User: The target is a YolD-like family protein from Cohnella.

Target sequence: MRDGSEGKARGDSEFPGLDPQVWEEILRVLLESYGHQTEARFQLYDPFEDCAVIGVVERVDPYNRTFTVDGERFKMVDIIGATVV

Starting nanobody, numbered sequentially: EVQLVESGGGVVQPGRSLRLSCAASGFTSLLPVDHWVRQAPGKGLEWIGNILSSITTDYNPSLKSLVTISRDDSTNTLYLQMNSLRAEDTAIYYCAREEFELLGPPIDYWGKGTLVTVSS

Computed backbone of the complex, before any changes:
Amino acid sequence: MRDGSEGKARGDSEFPGLDPQVWEEILRVLLESYGHQTEARFQLYDPFEDCAVIGVVERVDPYNRTFTVDGERFKMVDIIGATVV
Amino acid sequence: EVQLVESGGGVVQPGRSLRLSCAASGFTSLLPVDHWVRQAPGKGLEWIGNILSSITTDYNPSLKSLVTISRDDSTNTLYLQMNSLRAEDTAIYYCAREEFELLGPPIDYWGKGTLVTVSS
């Protein structure tokens, strides 16, 4: 699936530009969940509510920068934290 | 310094199998996509397939039944297994790596290629 509309910032003054070491850890958790079917928790940026996704990563699309949990696609750029459950 | 080095090419009889290797060094990316691509004499580049990290493979539909791509993370080595080789498989075989970061285009790296000649 190559629906690559916008990897650009949303024009929001609080774009979540993360420390490279934090991003490296997020990728590690994401790929561990995908490769070993490990349940993980992904904290997502949302300006209005505490938003998290918990589950096993079913699919990773590096070209569109998305991942899939429970049949729903999410953008990698939205992840602000990740832990193994 | 980043490098991709292919090996395993040579002259092989039709009907035989051959495994090519691609040794990767100097890379630090956590999200690589590795490709095999070939170029037959007088032809353009033909994509064979890829592998995301060491997890998911995707193949050129016309070659899918004849090839297998794998990667050994402990040695950082990419493999191409080719079966039932025919004269039309004669080509220079390249490995290539796309390294992805969160934002911006991926960075592409190419090996120098290894020649496979299928001849009776």

Advisor: All structures and effects here come from comparing computed predictions, not from measurements.

User: The first round swaps binder Leu30 to Pro and Leu103 to Phe. Leu30 rests on target Glu24 and Leu27; Leu103 grazes Phe15, Arg65 and Val77. What happens?

Advisor: The variant is predicted to bind much more weakly, with no reliable placement. Neither swap can be blamed individually.

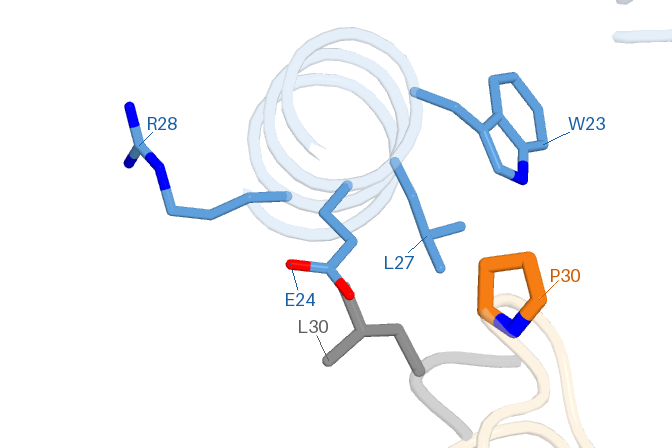
Leu30 to Pro near target Glu24 and Leu27, with the old side chain gray, the new orange and target residues blue. These views use one predicted model apiece and draw its polar contacts as dashes; a bond that most other predictions lack is treated as absent in the text.

User: And Asp58 to Phe? The aspartate has no steady target contact.

Advisor: Predicted binding is far weaker. No dependable pose emerges, and the contacts don't explain why.

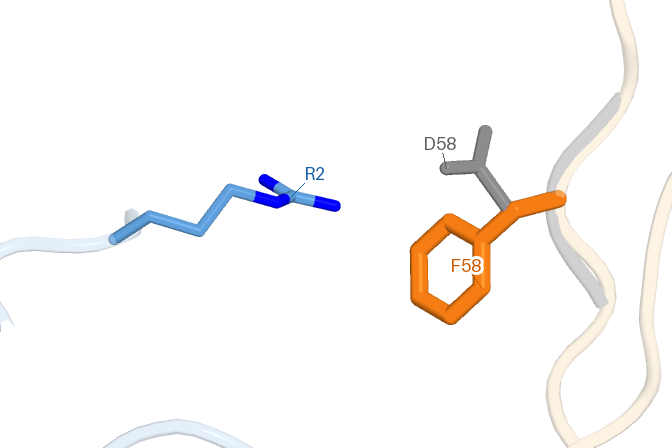
Asp58 to Phe near target Arg2, overlaid on the parent's pose.

User: What about Ser53 to Val, also at a position without steady contact?

Advisor: This is predicted to bind more tightly and becomes the parent. Valine reaches target Leu31, probably adding hydrophobic packing.

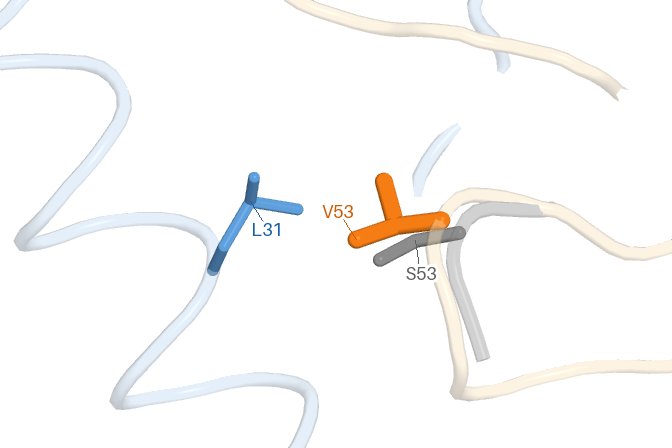
Ser53 to Val beside target Leu31.

User: Leu30 to Pro alone, where leucine meets target Glu24 and Leu27?

Advisor: It is predicted to bind more weakly. Proline keeps only Leu27, perhaps because its compact ring reaches less of that helix.

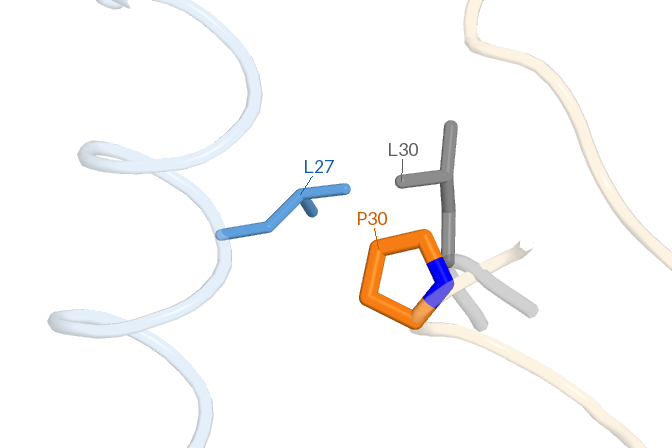
Leu30 to Pro near target Leu27, with the parent overlaid on the new pose.

User: Ile55 lies against target Tyr34 and Gly35. How does Ile55 to Val fare?

Advisor: Weaker binding is predicted. Valine, one carbon smaller, loses Gly35. Binder Leu31 gains target Val60 and binder Leu52 gains Tyr34, apparently without compensating.

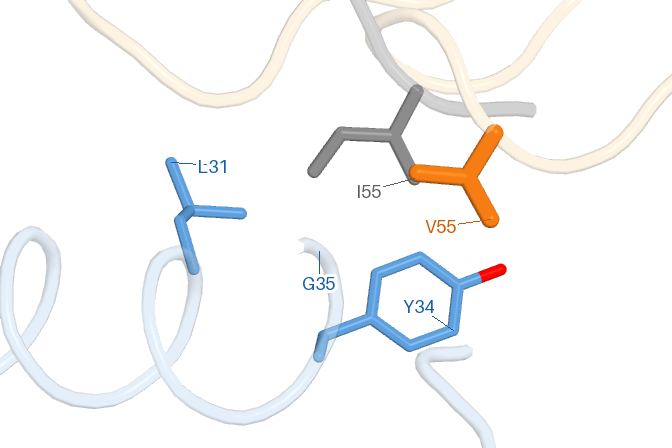
Ile55 to Val beside target Tyr34 and Gly35.

User: Next come Thr56 to Ser and Asp108 to Glu. Thr56 hydrogen-bonds to target Tyr34; Asp108 has no stable contact.

Advisor: The pair is predicted to bind more tightly, and both carry forward. Ser56 keeps the hydrogen bond and also packs against Tyr34, while Glu108 stays unengaged. Losing a methyl may ease the fit, though neither swap is isolated.

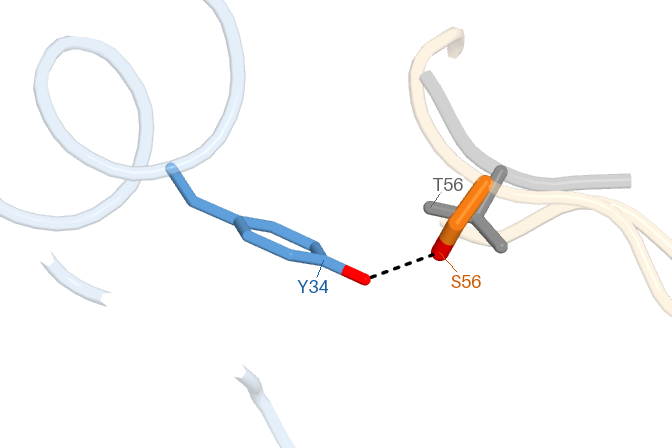
Thr56 to Ser beside target Tyr34.

User: What of Pro32 to Tyr, Thr57 to Ala, Leu103 to Phe and Ile107 to Thr? Leu103 brushes target Arg65; the others lack steady contacts.

Advisor: Predicted binding is much tighter, and all four enter the parent. Of these, only Phe103 engages the target, at Val77. Binder Leu30 gains target Arg28 and binder Leu52 gains Tyr34, while the two chains' Leu31 residues lose contact. Added packing may help, but the credit belongs to the group.

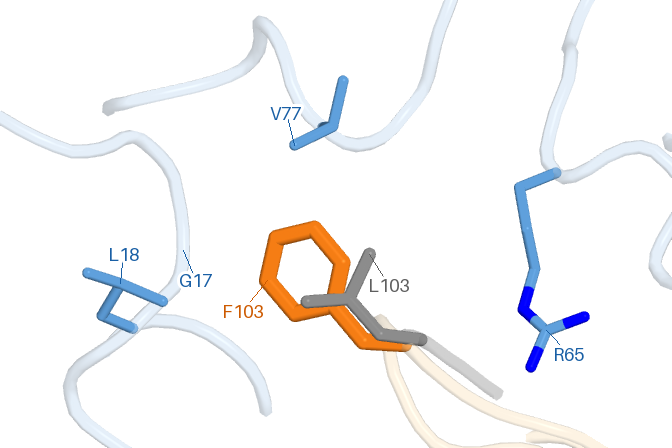
Leu103 to Phe near target Arg65 and Val77.

User: Consider His35 to Trp, Phe100 to Trp, Leu102 to Phe and Phe103 to Glu. On the target, His35 grazes Tyr63; Phe100 covers Pro62, Tyr63 and Arg65; Leu102 meets Trp23, Met76 and Val77; Phe103 meets Val77.

Advisor: This set is predicted to bind more weakly. Trp35 lacks steady contact, and Glu103 only skims target Arg65. Trp100 trades Arg65 packing for a hydrogen bond to Pro62's backbone. Phe102 gains Leu18 and a backbone hydrogen bond to Arg65 but loses Met76 and Val77. Lost hydrophobic packing may outweigh the new bonds.

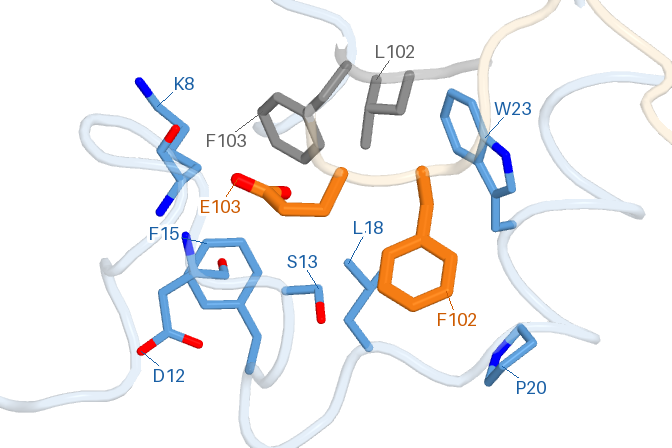
Leu102 to Phe and Phe103 to Glu near target Leu18 and Trp23.

User: How about Ser56 to Asp, Glu98 to Ala, Phe100 to Leu and Glu101 to Leu? Ser56, Glu98 and Glu101's backbone hydrogen-bond to target Tyr34, Tyr63 and Arg65 respectively; Phe100 covers Pro62, Tyr63 and Arg65.

Advisor: Much weaker binding is expected. Asp56 and Leu101 keep their bonds, but Ala98 cannot hydrogen-bond to Tyr63 and Leu100 loses Arg65. Binder Leu31 and Leu102 lose target Pro62 and Met76 respectively. These losses plausibly outweigh new Tyr63 contacts from binder Val33 and Pro106.

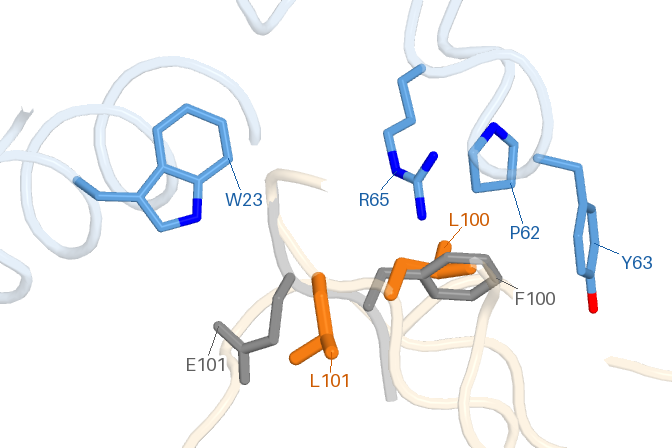
Phe100 to Leu and Glu101 to Leu near target Pro62, Tyr63 and Arg65.

User: And His35 to Leu with Gly104 to Gln? His35 brushes target Tyr63, and Gly104's backbone bonds to Arg65.

Advisor: The result is predicted to bind more weakly. The backbone bond survives, and Leu35 has no steady contact. Such small contact changes leave the cause unclear.

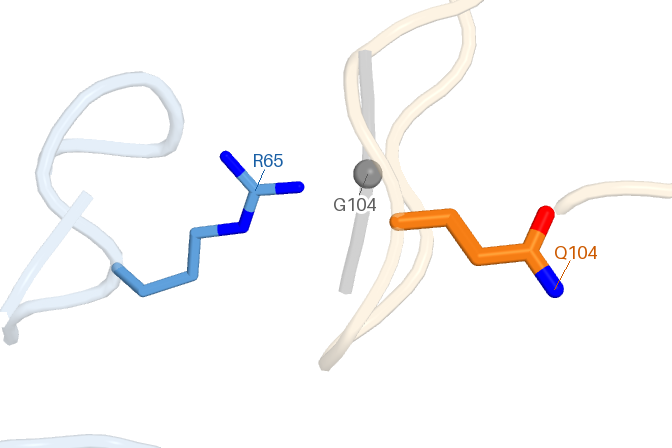
Gly104 to Gln beside target Arg65.

User: This round combines Leu30 to Asn, Leu52 to Asp, Ile55 to Val and Phe100 to Leu. On the target, Leu30 touches Glu24, Leu27 and Arg28; Leu52 touches Tyr34, Val60 and Pro62; Ile55 touches Tyr34 and Gly35; Phe100 touches Pro62, Tyr63 and Arg65.

Advisor: Predicted binding weakens sharply, leaving no trustworthy pose. Placing polar groups against largely hydrophobic patches probably contributes.

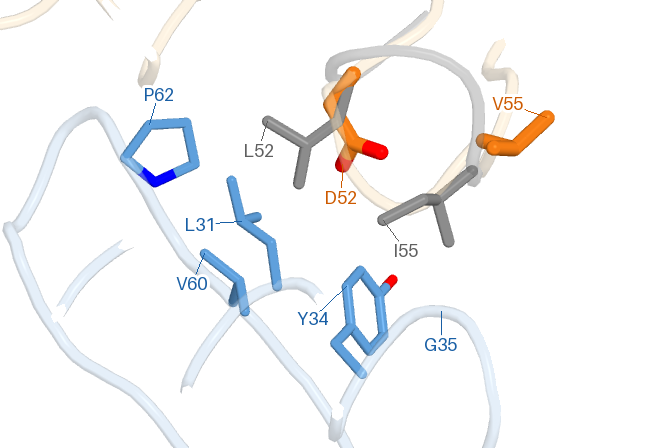
Leu52 to Asp and Ile55 to Val near target Tyr34, Val60 and Pro62, overlaid on the parent's pose.

User: What about Leu52 to Phe and Leu102 to Tyr? The first leucine contacts target Tyr34, Val60 and Pro62, the second Trp23, Met76 and Val77.

Advisor: The design is predicted to bind more weakly. Phe52 adds target Leu31, but Tyr102 exchanges Met76 and Val77 for Leu18, and binder Phe103 also loses Val77. As with Phe102, a ring seems to fit here less well than leucine, though neither appears alone.

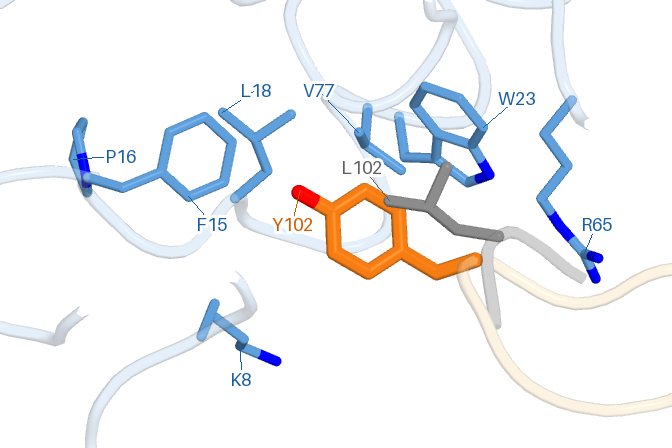
Leu102 to Tyr near target Leu18, Trp23 and Val77.

User: Take Val53 to Gly, Glu98 to Val, Glu101 to Asp and Phe103 to Leu. The old residues engage target Leu31, Tyr63, Arg65 and Val77 respectively.

Advisor: That is predicted to bind far more weakly. Asp101 retains the backbone bond, but Gly53 loses its contact, Val98 merely grazes Tyr63, and Leu103 skims Arg65 and Val77. Losing Val53's packing and Glu98's hydrogen bond likely matters.

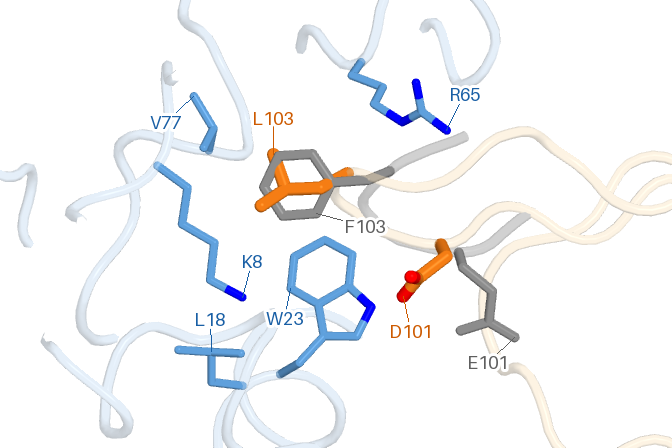
Phe103 to Leu and Glu101 to Asp near target Arg65 and Val77.

User: And Glu101 to Thr with Phe103 to Glu? Glu101's backbone bonds to target Arg65, and Phe103 rests on Val77.

Advisor: Predicted binding is about unchanged, so the parent stays. Thr101 keeps the bond, which needs only backbone, while Glu103 loses Val77 and brushes Arg65. Phe103's packing therefore looks dispensable, unless the swaps offset each other.

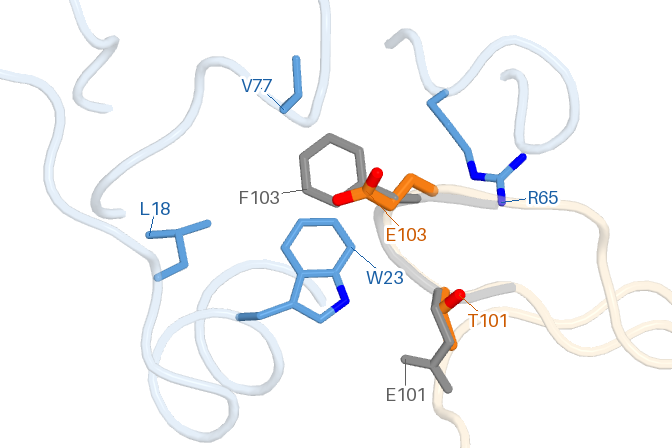
Phe103 to Glu and Glu101 to Thr near target Arg65 and Val77.

User: What of Leu31 to Trp, Leu52 to Tyr, Glu98 to Phe and Phe100 to Gln? Binder Leu31 meets target Leu27, Pro62 and Met76; Leu52 meets Tyr34, Val60 and Pro62; Glu98 bonds to Tyr63; Phe100 covers Pro62, Tyr63 and Arg65.

Advisor: The prediction is much weaker binding, without a reliable placement. Bulky rings may crowd the interface, and Phe98 cannot supply glutamate's hydrogen bond.

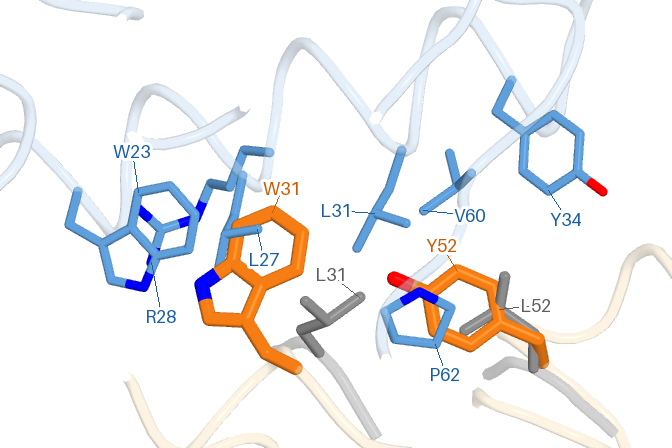
Leu31 to Trp and Leu52 to Tyr near target Leu27, Tyr34 and Pro62, overlaid on the parent's pose.

User: How do Leu30 to Pro, Ser56 to Gly, Glu98 to Ile and Phe103 to Leu fare? Leu30 contacts target Glu24, Leu27 and Arg28; Ser56 and Glu98 bond to Tyr34 and Tyr63; Phe103 meets Val77.

Advisor: The variant is predicted to bind much more weakly and has no dependable pose. It plausibly suffers from combining the unfavorable proline with the removal of two hydrogen-bonding side chains.

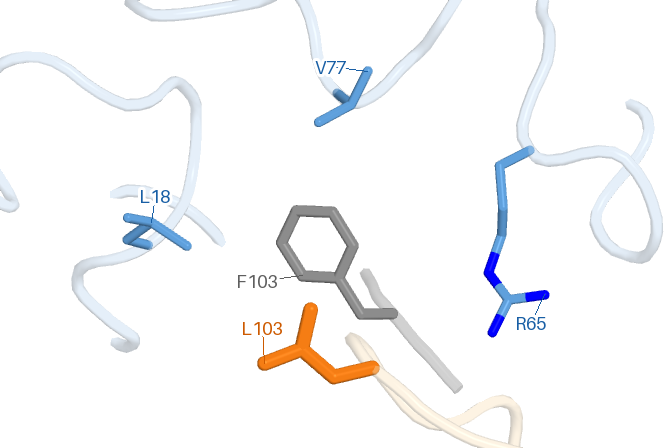
Phe103 to Leu near target Arg65 and Val77, overlaid on the parent's pose.

User: Which design comes out best, and what does this target want?

Advisor: The best carries Ser53 to Val, Thr56 to Ser, Asp108 to Glu, Pro32 to Tyr, Thr57 to Ala, Leu103 to Phe and Ile107 to Thr. It is predicted to bind much more tightly than the start, with a confidently modelled interface.

Its sequence: EVQLVESGGGVVQPGRSLRLSCAASGFTSLLYVDHWVRQAPGKGLEWIGNILVSISADYNPSLKSLVTISRDDSTNTLYLQMNSLRAEDTAIYYCAREEFELFGPPTEYWGKGTLVTVSS

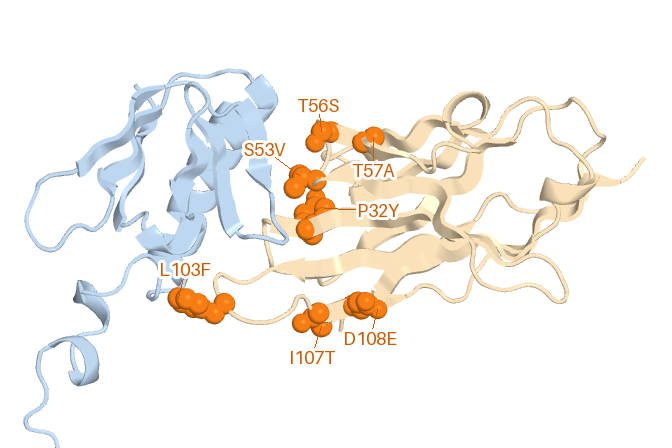
The final complex, target pale blue and binder pale orange, with changed side chains as orange spheres.

The predictions favor aliphatic binder residues against the target's Glu24 to Gly35 helical face and nearby Val60 and Pro62: leucines at 30, 31 and 52, valine at 53 and isoleucine at 55. Single swaps support 30, 53 and 55; the remaining evidence comes from combinations.

They also favor hydrogen bonds from binder Ser56 and Glu98 to target Tyr34 and Tyr63, Phe100 over the Pro62 and Tyr63 loop, and Leu102 against Trp23, Met76 and Val77. Binder positions 101 and 104 hold target Arg65 through their backbones; 101 and 103 appear to tolerate some change, while glycine remains the safer choice at 104.

In the binder, the predictions argue against Pro30, Val55 and Phe58 and, less certainly, against rings at 102, polar replacements for the packing leucines and nonpolar residues at 98.